# Antibody substitutions at the surface of an Alistipes cupin domain

The binder, an antibody Fv, covers a patch of β-strands and adjoining loops on a cupin type-2 domain-containing protein from Alistipes sp. The strands present aromatic, aliphatic and acidic side chains, while the loops are largely polar or charged. Every structure and binding outcome described here is a computational prediction, not a measurement.

Target sequence: MERTKAYKYLALASGFRNAKAEPFEVTVEPNDQPIHLNTHPDQEFNLVLVGSLQLQIAGNDIILNEGDSIYFDASKPHGMKALNNKNVKFLAIII

Starting Fv: VH: EVQLVESGGGLVQPGGSLRLSCAASGFTFTDFDMHWVRQAPGKGLEWVASIDPDDDSTSYADSVKGRFTISADTSKNTAYLQMNSLRAEDTAVYYCARGGPGYPPTGNSLAYWGQGTLVTVSS VL: DIQMTQSPSSLSASVGDRVTITCRASQSRVRYVAWYQQKPGKAPKLLIYSTISLQSGVPSRFSGSRSGTDFTLTISSLQPEDFATYYCQQEKSEPWTFGQGTKVEIK

Folding the sequences together gives this model.
């Protein structure tokens, strides 16, 4: 996964044909930019593996620490930022 | 303002070589992938190559592997396409374009394009 | 490689018409597409990314949707400046592949 610098993605199940859920390992590096809001179809589950994540989703501002998870409608505006000037790593599953 | 300016196109004989340049400005060069996309006269778009200027990782379409080399010079904010062993079917307008960033699972939308530079491969 | 099959290849329409262009992905793992507009002699211009997201500066009459492996670009009320060729592009994996294009012409 090397197509975007704001987030780095590693596909975790690329060998499974016709997967209905797509799991990724996502790394977000700290930066001083405002959170970029995105939309895309499908639903998204995130589980924080390392570090702390700030998630803005549908106008809500949520902090996720290691072991915290969230499930949301990805067609709503959402964006993520690493906290505490450290990388955050989380599992993302797109359904 | 994001700007991409291609140069280096021209007329070249089959088997010849040509180097294209894409001068970039208005953004942090190492934050985005750079792409070359070509369009043969009257035809559609064909992705050619990409580079991540941050770590120099590259990818190529099968039609150009072994003949074309994409590179980037971060001190000049410029991407290059070295084209060797050119064939008539390489005749096209060559565009550089900026990919990313996106948040999952957008892989590669090309928001900014240069004006294109024409490469003609003909005897 | 992922193939994107675009339909129709061309269409004629009048100003004010609702125009629909479809791309079908050859693989069900394609979830997202981008849509581009290209006028003669010009570079492509990004309209829609991530299937549904409108690029900055693009009029709201453009929209995108997905149903299974079918991806649709809709122009709700065609304007004179919308006569162009439109391309879809899959956003799943390299090689980044485009549809063959749809030419929208004045009736």

Binder residues are labeled heavy or light and numbered sequentially along each chain, without an antibody numbering scheme. Each variant is compared with the parent sequence, the best design up to that point.

## 1. Heavy 54 and 103, light 52

Heavy Asp54His and Tyr103His, combined with light Ile52Val, rank far worse than the parent sequence and are dropped. In the parent, heavy Tyr103 of CDR-H3 nestles among target Tyr7, Tyr9, Asn38, Glu44, His78 and Met80 and hydrogen-bonds to Glu44. Light Ile52 of CDR-L2 rests against target His40, Pro41 and Ser75, while heavy Asp54 only grazes target Lys5. The variant cannot be placed reliably on the target. Shorter side chains at heavy 103 and light 52 may leave both sites underfilled.

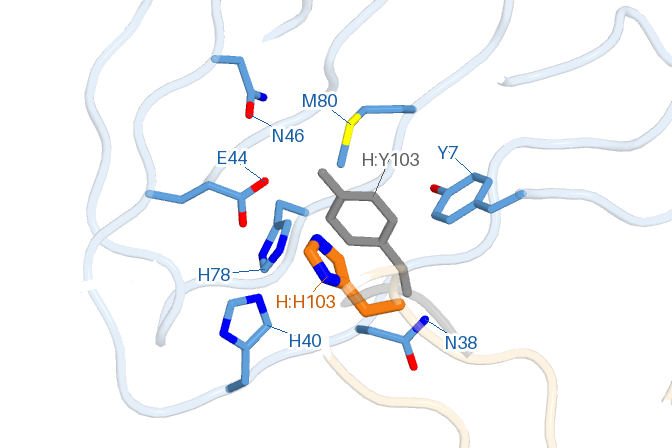
Heavy Tyr103His is shown with the old side chain in gray, the new one in orange, and target residues including Tyr7, Glu44, His78 and Met80 in blue. Here and below, any dashes link polar atoms that lie close in one sampled model; the text follows the consensus of the predictions, so the two can differ.

## 2. Heavy 100 and 102, light 32

Heavy Gly100Asp and Gly102Pro with light Tyr32Arg are predicted to impair binding severely, so the parent stays. Light Tyr32 of CDR-L1 hydrogen-bonds to target His40, Asp42 and the Pro41 backbone, with its ring against His40 and Pro41. Heavy Gly102 makes a backbone hydrogen bond to target Tyr9, whereas heavy Gly100 has no lasting contact. No dependable model of the new complex emerges. Arginine may be a poor replacement for the flat ring, and proline, which is rigid and lacks an amide hydrogen, may distort CDR-H3.

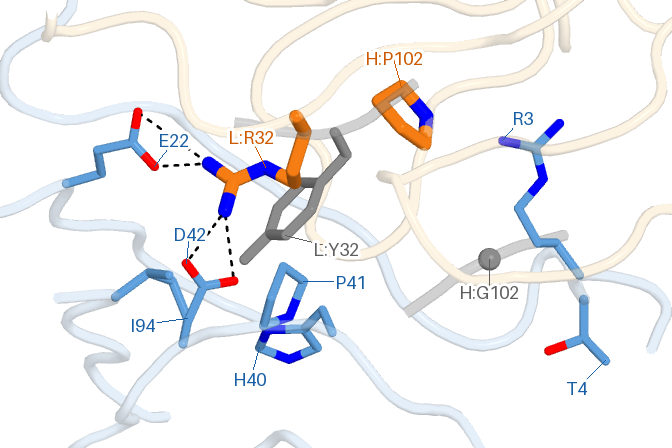
Light Tyr32Arg and heavy Gly102Pro appear with target residues including His40, Pro41 and Asp42.

## 3. Heavy 33, light 53

Pairing heavy Asp33Tyr with light Ser53Asn is expected to reduce affinity sharply, and neither is kept. Heavy Asp33 of CDR-H1 forms a salt bridge with target Lys5, and light Ser53 hydrogen-bonds to both the side chain and backbone of target Thr39. The variant's binding mode is uncertain. Tyrosine cannot supply the negative charge that complements the lysine, a plausible cost, and asparagine may fit less well beside Thr39.

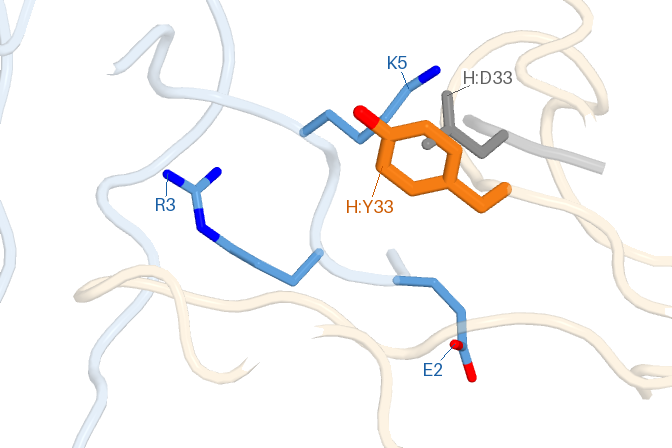
Heavy Asp33Tyr is drawn with target Glu2, Arg3 and Lys5.

## 4. Heavy 103, light 32

The combination of heavy Tyr103His and light Tyr32His ranks worse and is set aside. The parent's tyrosines each combine ring contact with a hydrogen bond to a target acid, Glu44 for heavy Tyr103 and Asp42 for light Tyr32. Histidine can also donate hydrogen bonds, but its smaller ring may not reach the same partners. The predicted complex is too uncertain to check this.

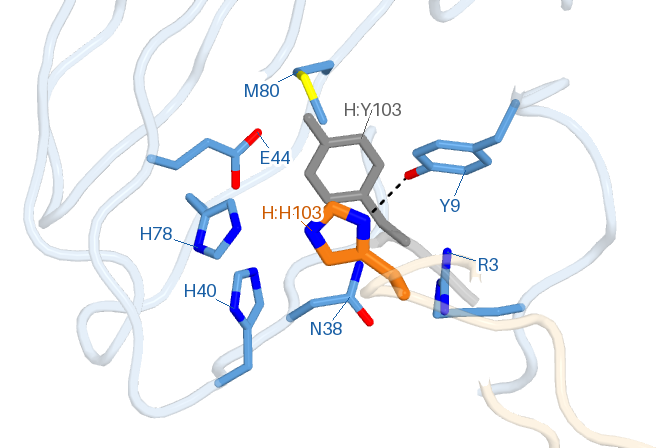
Heavy Tyr103His is shown near target Tyr9, Asn38, Glu44, His78 and Met80.

## 5. Heavy 31 and 101

Heavy Asp31Glu and Pro101Tyr leave predicted binding essentially unchanged, and the parent is retained. Heavy Glu31 only brushes target Lys5, as the aspartate does. Heavy Pro101 makes marginal contact with target Thr4 and Lys5, while the tyrosine lies against Lys5. This added contact brings no evident net benefit.

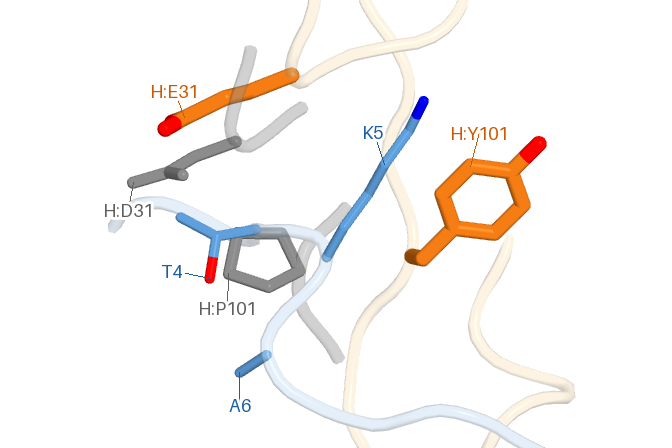
Heavy Pro101Tyr and Asp31Glu appear beside target Thr4, Lys5 and Ala6.

## 6. Heavy 31 and 57, light 32

Heavy Asp31Ser and Ser57Gly together with light Tyr32Leu are computed to be highly unfavorable and are discarded. In the parent, heavy Asp31 hardly reaches the target and heavy Ser57 makes no consistent contact. Leucine at light 32 cannot reproduce the tyrosine's hydrogen bonds to the target loop from His40 to Asp42. That makes it the likeliest cause, although the variant has no trustworthy pose to inspect.

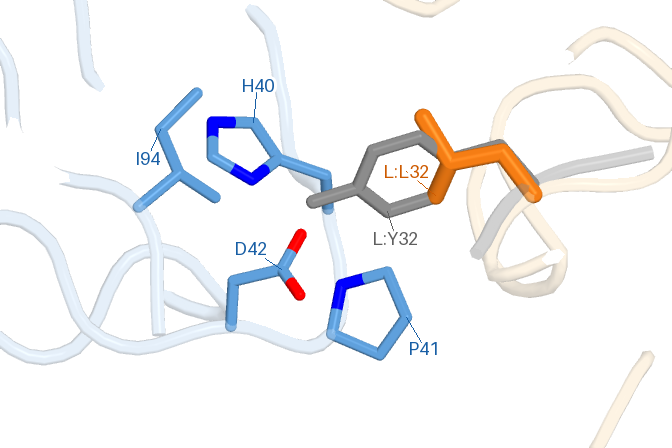
Light Tyr32Leu is drawn with target His40, Pro41, Asp42 and Ile94.

## 7. Light 52 and 94

With light Ile52Tyr and Glu94Met, the design ranks far worse, so the parent stands. Light Glu94 of CDR-L3 has no stable contact with the target, whereas light Ile52 fits against target His40, Pro41 and Ser75. The variant's position on the target is unresolved. A long aromatic side chain may suit this spot less well than the compact, branched isoleucine.

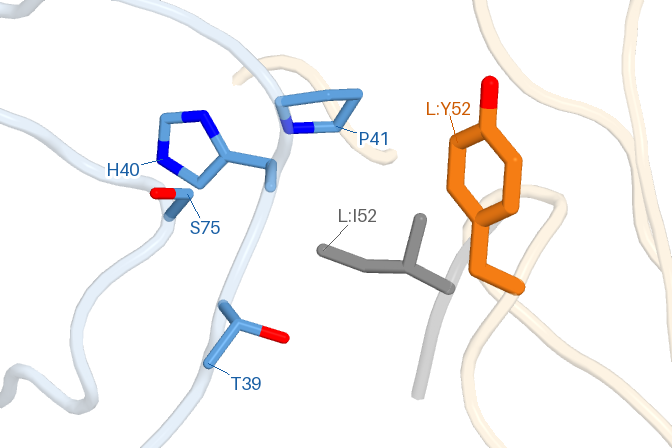
Light Ile52Tyr is shown with target Thr39, His40, Pro41 and Ser75.

## 8. Heavy 31, 101 and 104

Heavy Asp31Trp, Pro101Glu and Pro104Thr are predicted to improve binding, and all three enter the parent sequence. Each replaces a residue with only glancing contact. Heavy Trp31 spreads over target Lys5, Asn31 and Gln33 and hydrogen-bonds to the Thr4 backbone. Heavy Glu101 lies against target His36 and makes a backbone hydrogen bond to Asn38. Heavy Thr104 contacts target Asn38 and bonds through its backbone to Tyr9.

Elsewhere, light Tyr49 gains contact and a hydrogen bond with target Asn38, light Ile52 reaches target Thr39, and light Arg31 loses its hold on target Ile94. Removing two prolines frees backbone amides and may let CDR-H3 settle more closely, though the credit cannot be divided among the substitutions.

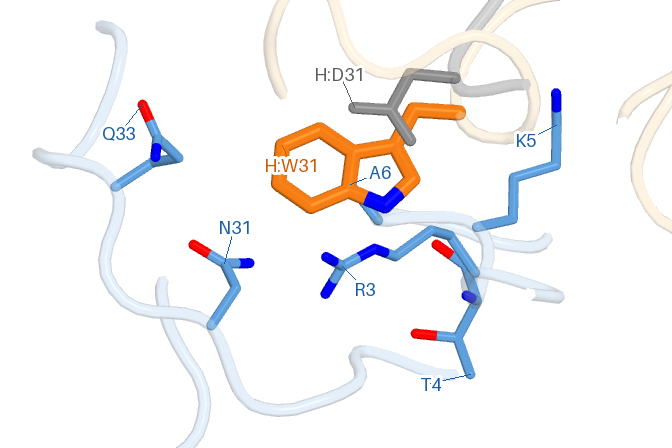
Heavy Asp31Trp appears with target residues including Thr4, Lys5, Asn31 and Gln33.

## 9. Heavy 106, light 49 and 92

Heavy Thr106Leu with light Tyr49Phe and Lys92Arg is expected to enhance affinity, and the set is carried forward. Heavy Leu106 keeps the threonine's contacts with target Phe24 and Ile94 and extends to Glu22. Neighboring heavy Pro105 gains contact with target His40 and Ile94. Light Arg92 preserves the salt bridge to target Glu22, while framework residue light Phe49 stays against target Asn38 without the hydrogen bond. Fuller coverage of the hydrophobic strand surface is a reasonable explanation for the gain.

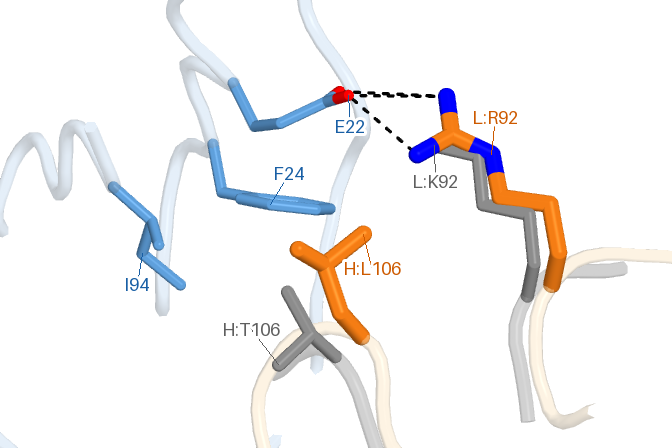
Heavy Thr106Leu and light Lys92Arg are drawn with target Glu22, Phe24 and Ile94.

## 10. Heavy 30, light 32 and 52

Heavy Thr30Asn plus light Tyr32Phe and Ile52Val is predicted to diminish binding greatly and is not adopted. Light Phe32 still lies against target His40 and Pro41 but loses all the tyrosine's hydrogen bonds. Light Val52 also retains His40 and Pro41 while giving up target Thr39 and Ser75. Heavy Asn30 touches target Arg3, where the threonine has no regular contact in this parent, and light Ser53 gains a bond to the target Thr39 backbone. These additions apparently fail to offset the losses around the His40 loop.

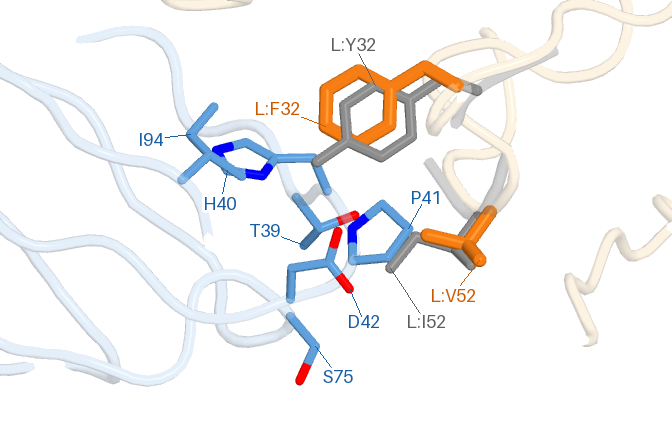
Light Tyr32Phe and Ile52Val are shown with target residues including Thr39, His40, Pro41, Asp42 and Ser75.

## 11. Heavy 31 and 104

Heavy Trp31Asp and Thr104Pro, which restore two starting residues, rank far worse, and the parent keeps its tryptophan and threonine. Heavy Asp31 touches target Thr4 in place of the tryptophan's contact with Lys5. Heavy Pro104 rests against target Tyr9 but loses the backbone hydrogen bond. Heavy Glu101 and Tyr103 also lose their backbone bonds to target Asn38, and heavy Tyr103 leaves target His78, although light Ser53 gains a bond to the target Thr39 backbone. The spread of losses suggests that proline shifts CDR-H3, but the tryptophan's removal may contribute too.

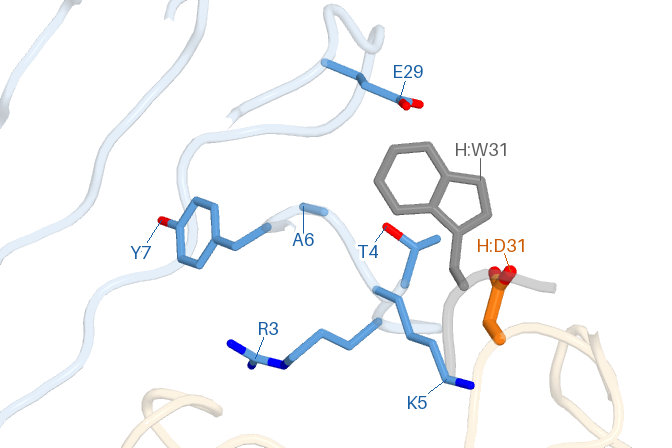
Heavy Trp31Asp appears with target residues including Arg3, Thr4 and Lys5.

## 12. Heavy 29 and 30

Heavy Phe29Ile and Thr30Ser are computed to be favorable and join the parent sequence. Neither heavy Phe29 nor its replacement engages the target consistently. Heavy Ser30 skims target Arg3, Thr4 and Lys5, which the threonine does not steadily reach, and heavy Trp31 gains contact with Arg3 and Thr4. The effect may be indirect, with smaller side chains letting CDR-H1 present the tryptophan to the target's N-terminal segment.

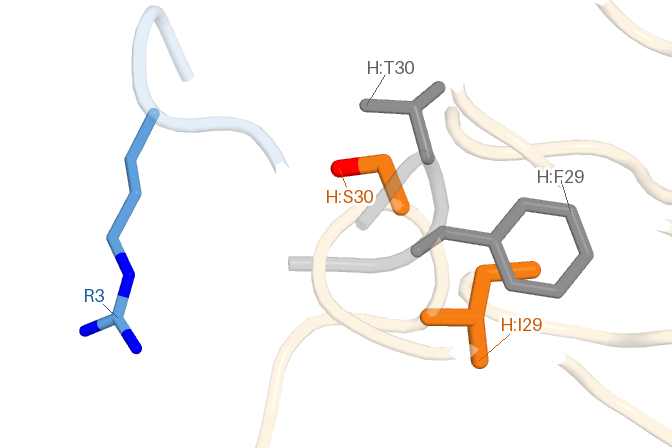
Heavy Thr30Ser and Phe29Ile are drawn with target Arg3.

## 13. Heavy 54, light 31

Heavy Asp54Gly and light Arg31Lys are predicted to boost binding, and both are retained. Light Arg31 forms salt bridges with target Glu22 and Asp42 and a hydrogen bond to the Lys20 backbone, whereas the lysine only grazes Ala19 and Glu22. Heavy Gly54 in CDR-H2 likewise gives up most of the aspartate's contact with target Thr4. These losses do not explain the result. Nearby, heavy Ser30 gains a hydrogen bond to the target Arg3 backbone and heavy Asp52 settles against target Lys5, so glycine may allow a closer fit.

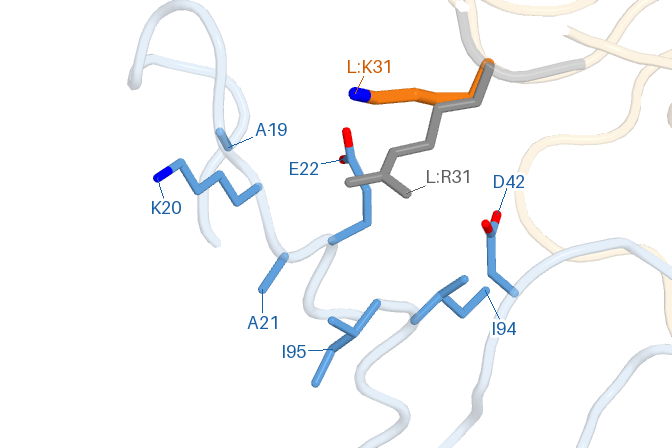
Light Arg31Lys is shown with target residues including Ala19, Lys20, Glu22 and Asp42.

## 14. Heavy 101, light 32

Heavy Glu101Tyr with light Tyr32Ser is expected to reduce affinity substantially, leaving the parent in place. Heavy Glu101 contacts target His36 and bonds through its backbone to Asn38, while light Tyr32 grips target His40, Pro41 and Asp42. The variant yields no credible complex. Serine keeps a hydroxyl but lacks the ring and its reach. Since tyrosine at heavy 101 is tolerated in variant 5, albeit in a different parent, light 32 is the stronger suspect.

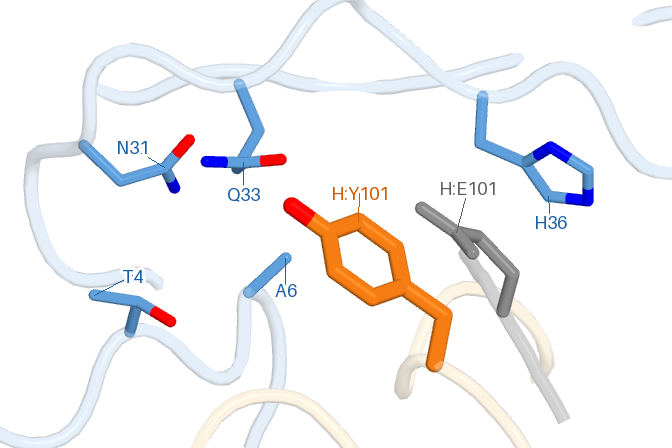
Heavy Glu101Tyr appears with target residues including Asn31, Gln33 and His36.

## 15. Heavy 54, light 32

The variant carrying heavy Gly54Arg and light Tyr32Phe ranks far worse and is dropped. Light Phe32 again keeps the ring contacts with target His40 and Pro41 but none of the hydrogen bonds. Heavy Arg54 bonds to the target Lys5 backbone, yet brings a positive charge close to Lys5 and Lys8. Heavy Ser30 loses its bond to target Arg3, and heavy Asp52 and Pro105 lose close contact with target Lys5 and His40, respectively. Charge repulsion and the missing hydroxyl are both plausible causes.

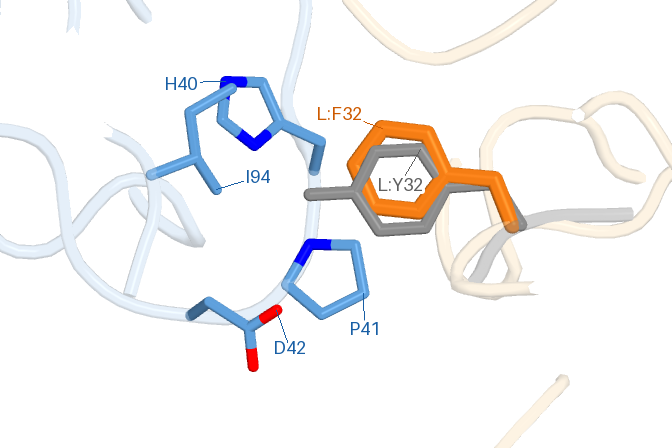
Light Tyr32Phe is drawn with target His40, Pro41, Asp42 and Ile94.

## 16. Heavy 103, light 28 and 51

Heavy Tyr103Phe with light Ser28Asp and Thr51Ser is computed to be strongly unfavorable, and the parent is unchanged. Heavy Tyr103 sits among target Tyr7, Tyr9, Val26, His78, Met80 and Phe90 and hydrogen-bonds to Glu44. Light Ser28 bonds to target Asn18, and light Thr51 touches target Pro41. The variant is not modeled with confidence. Phenylalanine could leave Glu44 without its partner in the pocket, although the light-chain substitutions may also weaken their contacts.

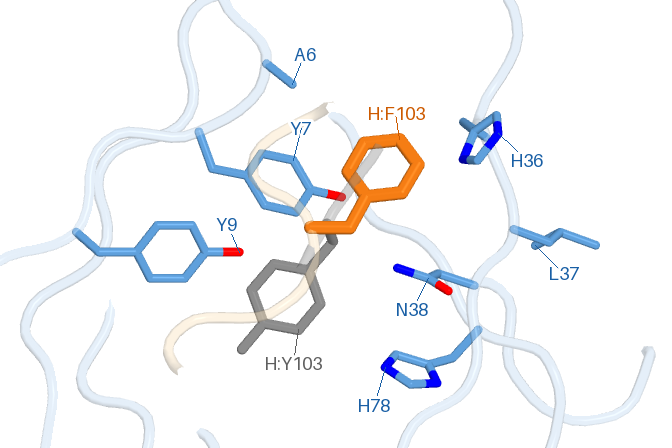
Heavy Tyr103Phe is shown with target residues including Tyr7, Tyr9, Asn38 and His78.

## The resulting design

The best design is variant 13, which ranks far better than the starting Fv and has a confidently predicted interface. It carries heavy Phe29Ile, Thr30Ser, Asp31Trp, Asp54Gly, Pro101Glu, Pro104Thr and Thr106Leu, with light Arg31Lys, Tyr49Phe and Lys92Arg.

Final Fv: VH: EVQLVESGGGLVQPGGSLRLSCAASGFTISWFDMHWVRQAPGKGLEWVASIDPGDDSTSYADSVKGRFTISADTSKNTAYLQMNSLRAEDTAVYYCARGGEGYTPLGNSLAYWGQGTLVTVSS VL: DIQMTQSPSSLSASVGDRVTITCRASQSRVKYVAWYQQKPGKAPKLLIFSTISLQSGVPSRFSGSRSGTDFTLTISSLQPEDFATYYCQQERSEPWTFGQGTKVEIK

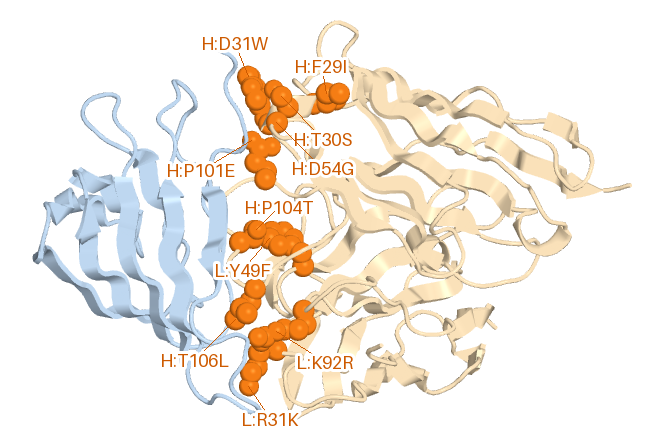
The whole final complex is shown with the target in pale blue, the binder in pale orange and side chains that differ from the start as orange spheres.

## What the target wants from a binder

The predictions favor two tyrosine anchors. Heavy Tyr103 fills the largely aromatic pocket and bonds to target Glu44, while light Tyr32 holds the target loop from His40 to Asp42. Every variant replacing either ranks worse, including those with phenylalanine, which suggests that both ring and hydroxyl matter. Because substitutions always come in groups, these and the other single-position preferences are inferences.

In CDR-H3, the models favor non-proline residues at heavy 101 and 104, whose backbones bond to target Asn38 and Tyr9, and hydrophobic heavy Pro105 and Leu106 over the surface around target Phe24 and Ile94. The target's basic N-terminal segment is best matched by acidic heavy Asp33 and Asp52, a broad tryptophan at heavy 31, and small residues at heavy 30 and 54. On the light chain, the favored design keeps Ile52 against the target His40 loop and Ser53 bonded to target Thr39, while light Arg66 and Arg92 pair with target Asp42 and Glu22.

The predictions argue against replacing either anchor, placing proline at heavy 102 or 104, resizing light Ile52, removing the charge of heavy Asp33, or adding positive charge near target Lys5 and Lys8.